# Shaping a nanobody against an archaeal DUF167 protein

The target, a DUF167 domain-containing protein from Archaea: MDIADYIIDDKVRIKVIPNSSRTELVDDNRLKLYLKAVPEKNKANMQIITFFKKKFNRKVLIKSGLKSREKVLLVIPQSKSI

The starting binder, a 121-residue nanobody: QVQLQESGGGLVQPGGSLRLSCAASGRTFGITSMSWFRQAPGKEREFVATAMVEIDLTIYADSVQGRFTVSRDNAKNTVYLQMNSLKPEDTAVYYCAILDERRDSGIMDYWGQGTQVTVSS

Backbone model:
């Protein structure tokens, strides 16, 4: 998966599917992030941020949906010096 | 409507420290993160650090990791940036910025006016 294809205006929209056997990002009619079972939503939000850094080397913030399975992520642009 | 006011910038020698503050006022209930960006002369504005609202998570640019600490006072809607071991390459205008779930605009939803940090011997 090339995550760049899903970034629109520096944002990625995902649906979180908790209580999964694996942590995985899948395009299934929409972008779904399967997360292993987590006891609280703040830990789910931390896992999302860690996943994007680990899998794609991208820093993300949660723009909306802190308490929702429907989330909008802001992908932080990396500046390059010239 | 959210207003951001930065303070704490100034001139400091290499190796020195500064503490920046940014207070958010107005309709603050939709804020999801409070962040710092910076812009050096001739460069694009770049991410520095963020403190997420309602979760215990901070995120740093690689260039400042271990030297800068971002923190938040939830009761005051204020974010801080403690900058230690300052280097000449940290010289920039530092901007406070927030994400607000009620708004859908550019990279960040509201920006402060900026505060100058100059690191020079």
């Amino acid at each position: 998966m090339d995550i760049a294809d899903y970034i629109i205006d520096d944002k990625v929209r995902i649906k979180v599917i908790p209580n999964s056997s694996r942590t995985e990002l899948v395009d299934d009619n929409r972008l779904k992030l399967y997360l292993k079972a987590v006891p609280e939503k703040n830990k789910a939000n931390m896992q999302i941020i860690t996943f994007f850094k680990k899998k794609f080397n991208r820093k993300v913030l949660i723009k909306s949906g802190l308490k929702s399975r429907e989330k909008v992520l802001l992908v932080i642009p990396q500046s390059k010096s010239i | 409507q959210v207003q951001l006011q930065e303070s704490g910038g100034g001139l400091v020698q290499p190796g020195g420290s500064l503490r920046l503050s940014c207070a958010a006022s107005g309709r603050t209930f939709g804020i999801t993160s409070m962040s710092w960006f910076r812009q050096a002369p001739g460069k694009e504005r770049e991410f520095v650090a963020t403190a997420m609202v309602e979760i215990d998570l901070t995120i740093y640019a690689d260039s400042v990791q271990g030297r800068f600490t971002v923190s938040r006072d939830n009761a005051k809607n204020t974010v801080y940036l403690q900058m230690n071991s300052l280097k000449p390459e940290d010289t920039a205008v530092y901007y406070c910025a927030i994400l607000d779930e009620r708004r859908d605009s550019g990279i960040m939803d509201y920006w402060g006016q900026g505060t100058q940090v100059t690191v020079s011997s």

The site centers on a target strand running from V60 to S64, with L74 on another strand and a helix carrying N45, M46 and I49. Lysines dot the area, including K11, K59, K63 and K67. Numbering is sequential along each chain, with no antibody scheme.

All structures and binding changes here are computed, and none is measured in the lab. Each design is compared with the parent, the best design so far.

## D100→Y

In CDR3, the binder's D100 makes a backbone hydrogen bond to target K63. True or false: D100→Y would boost predicted affinity?

Prediction: False; affinity goes down.

Y100 keeps that bond, but the binder's T32 loses its bond to target I62 and its packing against K63. The ring may disturb its neighbors, and losing a negative charge near a lysine may also hurt.

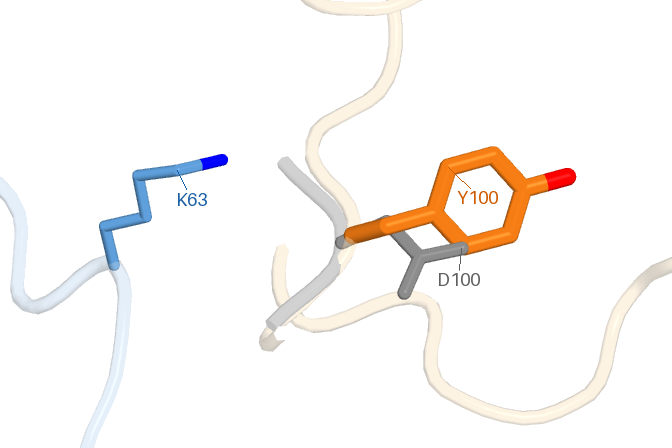
D100→Y by target K63, with the old side chain gray, the new one orange and target residues blue. Each close-up shows one of several predicted models, with close polar atoms joined by dashes; a bond that most other predictions lack is treated as absent in the text.

## I59→S

The binder's I59, in CDR2, rests against target I49 and K59. Any predicted binding penalty from I59→S?

Prediction: Yes, a penalty.

Serine leaves I49 and only grazes the target lysine. It is probably too small and polar to cover this patch.

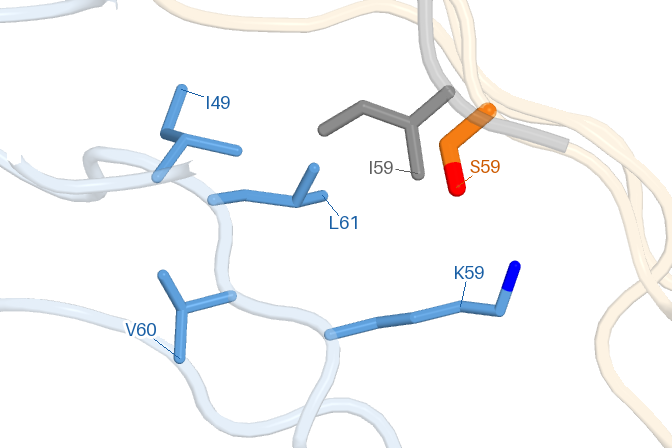
I59→S with target I49, K59, V60 and L61.

## L99→H

L99 in CDR3 nestles among target L61, K63 and L74. What does L99→H do to predicted affinity?

Prediction: Reduces it sharply.

No reliable binding arrangement emerges. A polar ring is likely a poor match for two leucines and the hydrocarbon stem of a lysine.

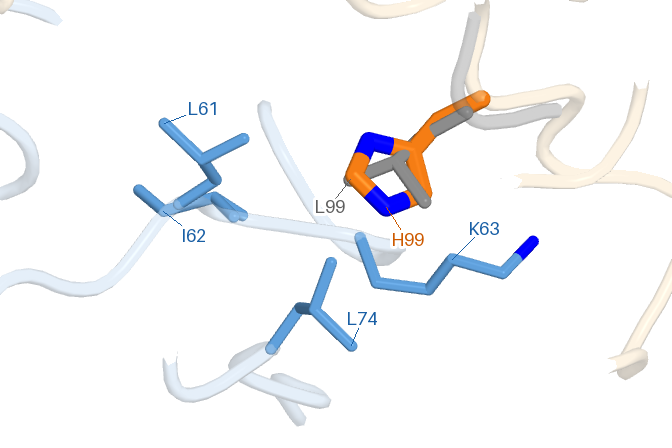
L99→H with target L61, I62, K63 and L74.

## I55→H and D104→N

I55 in CDR2 leans on target N42, while D104 in CDR3 only skims target K11, R13 and K63. What is the net effect on modelled binding of I55→H with D104→N?

Prediction: A net gain, and this design becomes the parent.

H55 touches both N42 and N45, N104 hydrogen-bonds to K11, and the binder's I59 now reaches target L61. Histidine plausibly suits the two polar asparagines, but the replacements arrive together and neither can claim the gain alone.

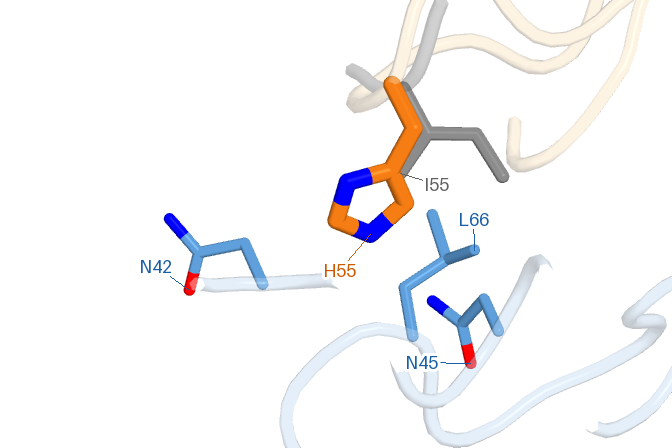
I55→H with target N42, N45 and L66.

## M52→Y

M52 in CDR2 lies against target L61 and I62. How does M52→Y alter the computed interaction?

Prediction: The interaction is diminished.

Y52 hydrogen-bonds to the I62 backbone and touches I62 and L66, but gives up L61. Meanwhile the binder's T32 loses both its bonds to the backbone of target I62 and K63. Tyrosine appears to displace a useful neighbor.

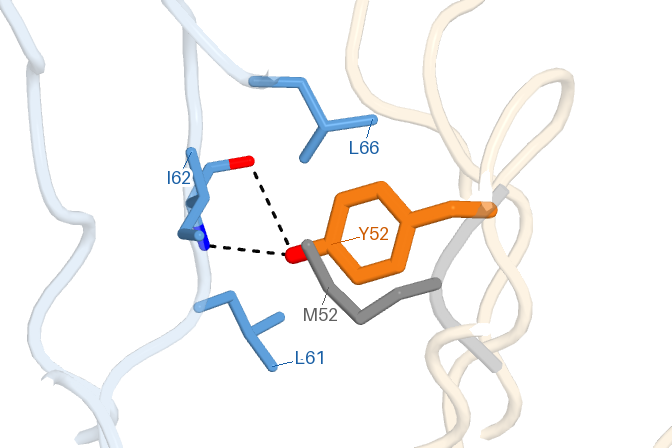
M52→Y with target L61, I62 and L66.

## E54→T

E54 in CDR2 lies along target L66 and K67, forming a salt bridge with the lysine. True or false: E54→T would raise predicted affinity?

Prediction: False; affinity falls.

T54 merely brushes target N42. Short and neutral, threonine cannot replace the salt bridge, which likely explains the loss.

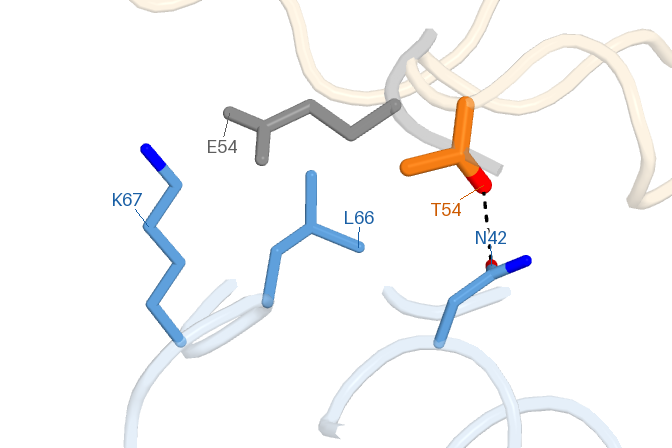
E54→T with target N42, L66 and K67.

## M52→Y and H55→I

The binder's M52 contacts target L61 and I62, and its H55 contacts N42 and N45. Any predicted penalty from pairing M52→Y with H55→I?

Prediction: Yes, a large one.

Y52 again bonds to the I62 backbone, which the binder's T32 releases. I55 touches N42, N45 and L66. The drop exceeds that from tyrosine alone, suggesting that histidine is the better residue at 55, at least alongside Y52.

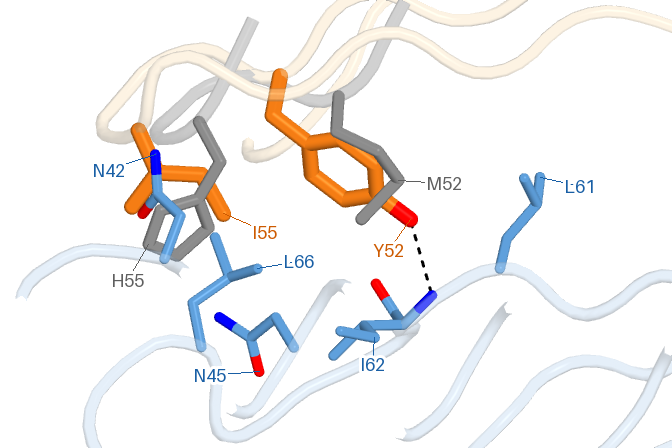
M52→Y and H55→I with target N42, N45, L61, I62 and L66.

## I59→K and G106→D

The binder's I59 covers target I49, K59 and L61, and G106 in CDR3 makes a backbone hydrogen bond to target K11. What do I59→K and G106→D do to expected affinity?

Prediction: Reduce it greatly.

The complex has no dependable modelled arrangement. Lysine would put charge on a greasy patch beside another lysine, and aspartate could restrict a backbone that glycine leaves flexible. Either or both may be responsible.

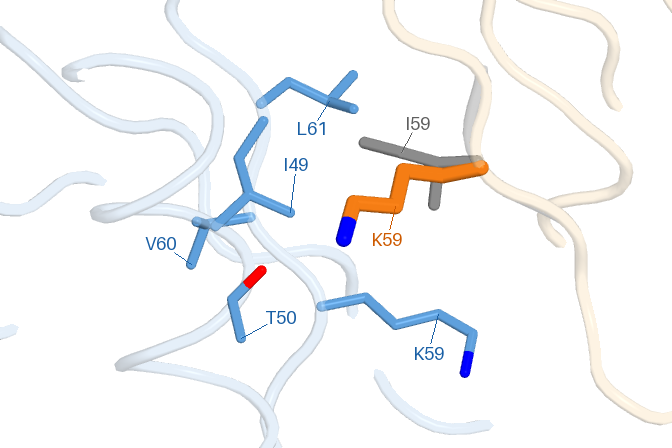
I59→K overlaid on the parent's pose, with target I49, T50, K59, V60 and L61.

## T32→S

T32 in CDR1 hydrogen-bonds to the backbone of target I62 and K63 and sits against K63 and L66. What is the net effect of T32→S on predicted binding?

Prediction: A large net loss.

Serine retains a hydroxyl yet makes only faint contact with those three residues. Threonine's extra methyl probably both supplies packing and holds the hydroxyl in bonding position.

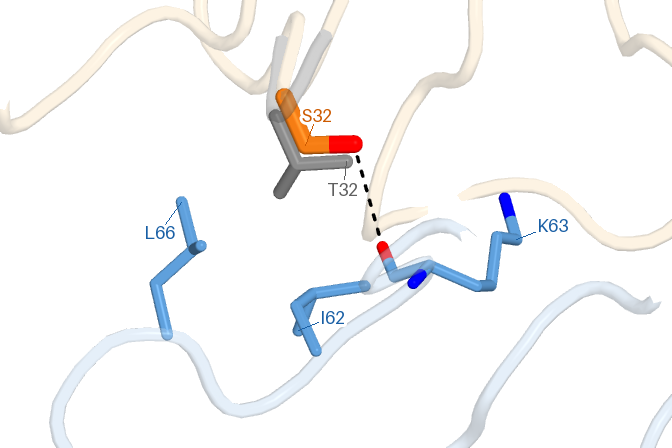
T32→S with target I62, K63 and L66.

## I59→F and I107→A

The binder's I59 meets target I49, K59 and L61, while I107 in CDR3 rests on target L74 and P77. How do I59→F and I107→A alter the modelled interaction?

Prediction: It is greatly diminished.

F59 keeps the old contacts and adds target I76, but A107 scarcely reaches D10 and L74. The binder's E54 also loses its salt bridge to K67. Lost packing at 107 is a plausible cause, though the bulky ring at 59 may contribute.

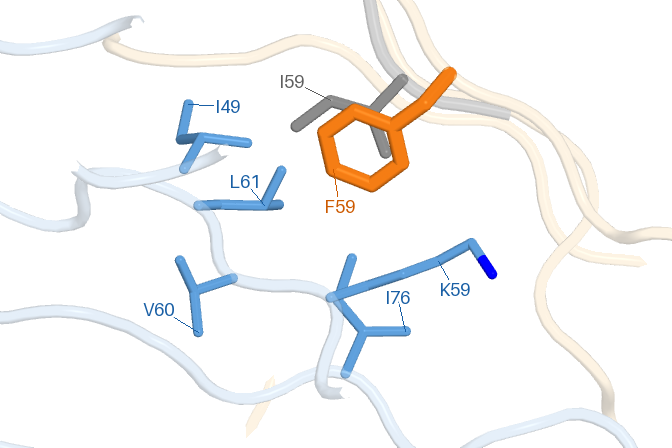
I59→F with target I49, K59, V60, L61 and I76.

## D100→F

The binder's D100 bonds through its backbone to target K63. True or false: D100→F would improve predicted affinity?

Prediction: False; affinity drops steeply.

No trustworthy bound structure results. Both aromatics tried here fare badly, which suggests that small size, negative charge or both matter, even though the hydrogen bond comes from the backbone.

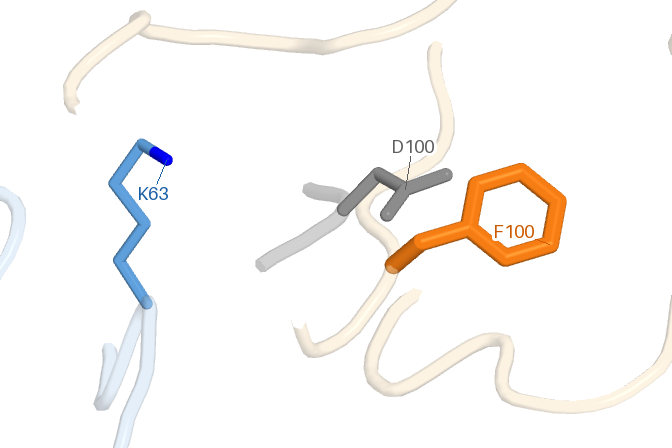
D100→F with target K63.

## S33→A

S33 in CDR1 makes only glancing contact with target L61. Any predicted binding penalty from S33→A?

Prediction: None; it's a bonus, and this design becomes the parent.

A33 touches L61 just as lightly, so the contacts don't explain the gain. Removing a hydroxyl near a hydrophobic surface may help.

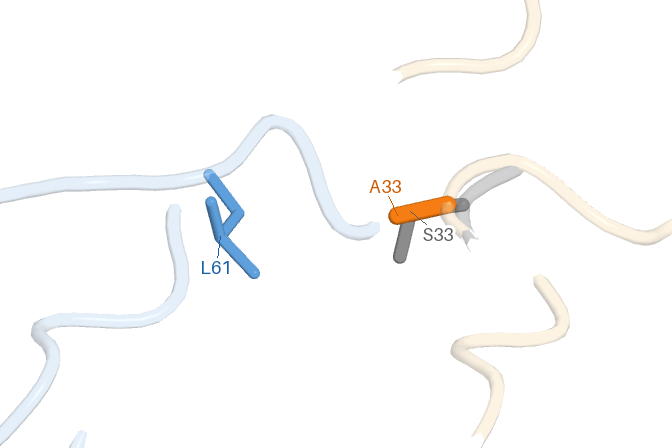
S33→A with target L61.

## T50→A and I107→R

The binder's T50, in CDR2, touches target L61, and its I107 touches L74 and P77. What do T50→A and I107→R do to computed affinity?

Prediction: Leave it about the same, so the parent stays.

A50 still meets L61. R107 keeps both contacts, probably through its long stem, and adds a salt bridge to target D10. The replacements may each be neutral, or they may cancel.

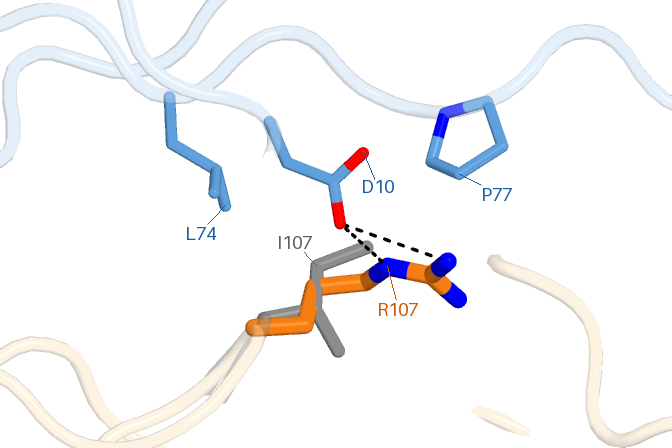
I107→R with target D10, L74 and P77.

## M52→Y alongside A33

In the parent carrying A33, M52 still lies against target L61 and I62. What is the net effect of M52→Y on predicted binding here?

Prediction: A large net loss.

Y52 once more bonds to the I62 backbone and touches L66, while the binder's T32 loses both hydrogen bonds. T32 is disrupted in every tyrosine design at 52, so the two likely compete for the same stretch of strand.

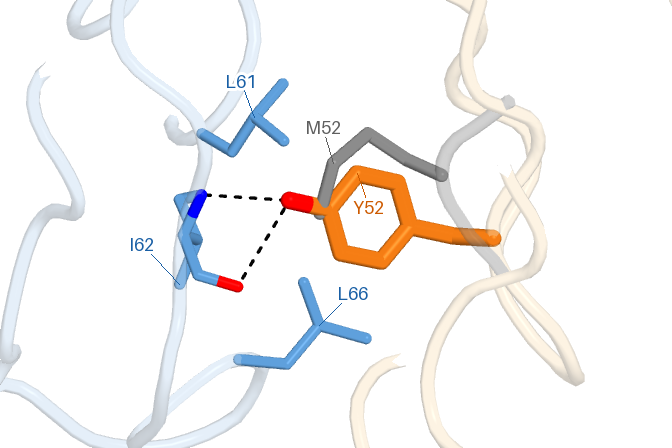
M52→Y with target L61, I62 and L66.

## I59→R

The binder's I59 sits over target I49, K59 and L61. How does I59→R alter the expected interaction?

Prediction: It is severely diminished.

No credible pose emerges. With this single replacement, the loss traces to position 59 itself. Together with the serine and lysine designs, it suggests that the patch disfavors polar and positive side chains.

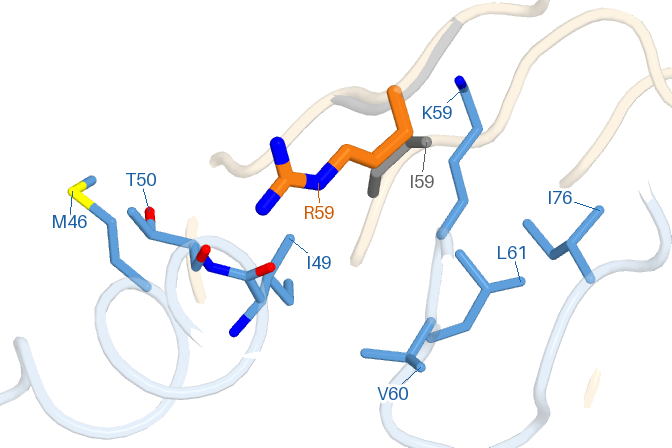
I59→R overlaid on the parent's pose, with target M46, I49, K59, L61 and I76.

## T32→S and L57→R

The binder's T32 bonds to the backbone of target I62 and K63, and L57 in CDR2 leans on target N45 and M46. True or false: T32→S with L57→R would boost predicted affinity?

Prediction: False; affinity goes far down.

The nanobody shifts on the target. R57 forms salt bridges with D9 and D10, S32 ends up loosely near K59, I76 and P77, and the binder's M52 and I59 leave target L61. T32→S is costly on its own, so arginine's share is unclear.

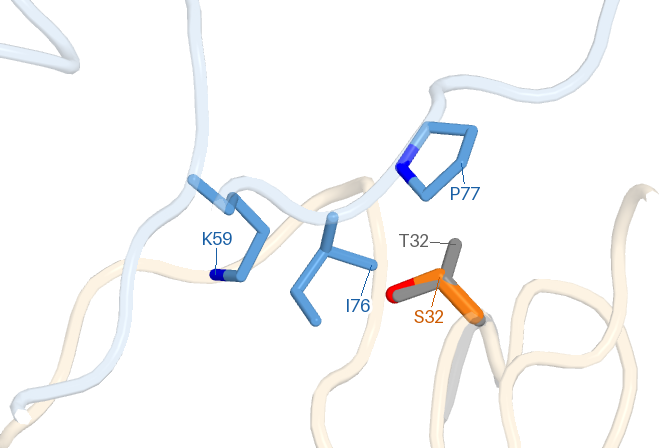
T32→S with the parent overlaid on the variant's pose, showing target K59, I76 and P77.

## G106→F

The binder's G106 makes a backbone hydrogen bond to target K11. Any predicted penalty from G106→F?

Prediction: Yes, a penalty.

F106 loses the bond and hardly touches target D10, although the binder's S105 picks up a backbone bond to K11. The ring finds little to pack against and may distort a loop that favors glycine.

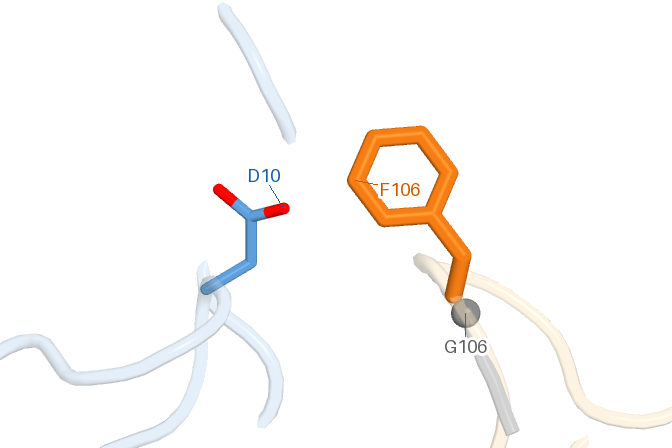
G106→F with target D10.

## What this target wants

The best design carries S33→A, I55→H and D104→N: QVQLQESGGGLVQPGGSLRLSCAASGRTFGITAMSWFRQAPGKEREFVATAMVEHDLTIYADSVQGRFTVSRDNAKNTVYLQMNSLKPEDTAVYYCAILDERRNSGIMDYWGQGTQVTVSS

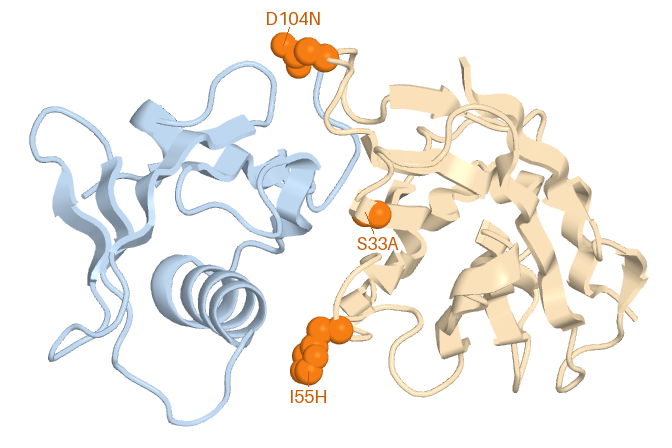
The whole final complex, with the target pale blue, the binder pale orange and side chains that differ from the start as orange spheres.

This design is predicted to bind better than the start, with a confidently modelled interface. H55 and N104 are not among its main contacts, so their role remains uncertain.

The predictions favor a firm hold on the target strand. On the binder, that means threonine at 32 to bond with the I62 and K63 backbone, and methionine rather than tyrosine beside it at 52. Aliphatic side chains, L99 and I59, cover the hydrophobic surface around target L61, and nearby A33 is preferred to serine. Position 107 seems to need enough length to reach target L74 and P77, which isoleucine and arginine both have.

Around this core, the predictions favor acidic partners for the target's lysines, notably E54 for K67. The binder's D62 and D109 pair with target K59 and K63, though neither is varied here. D100 and G106, which bond through their backbones, are best kept.

The replacements to avoid are aromatics at binder positions 52, 100 and 106, polar or positive residues at 59, histidine at 99 and serine at 32. A new hydrogen bond or salt bridge is not expected to pay off if it costs the hold on the strand.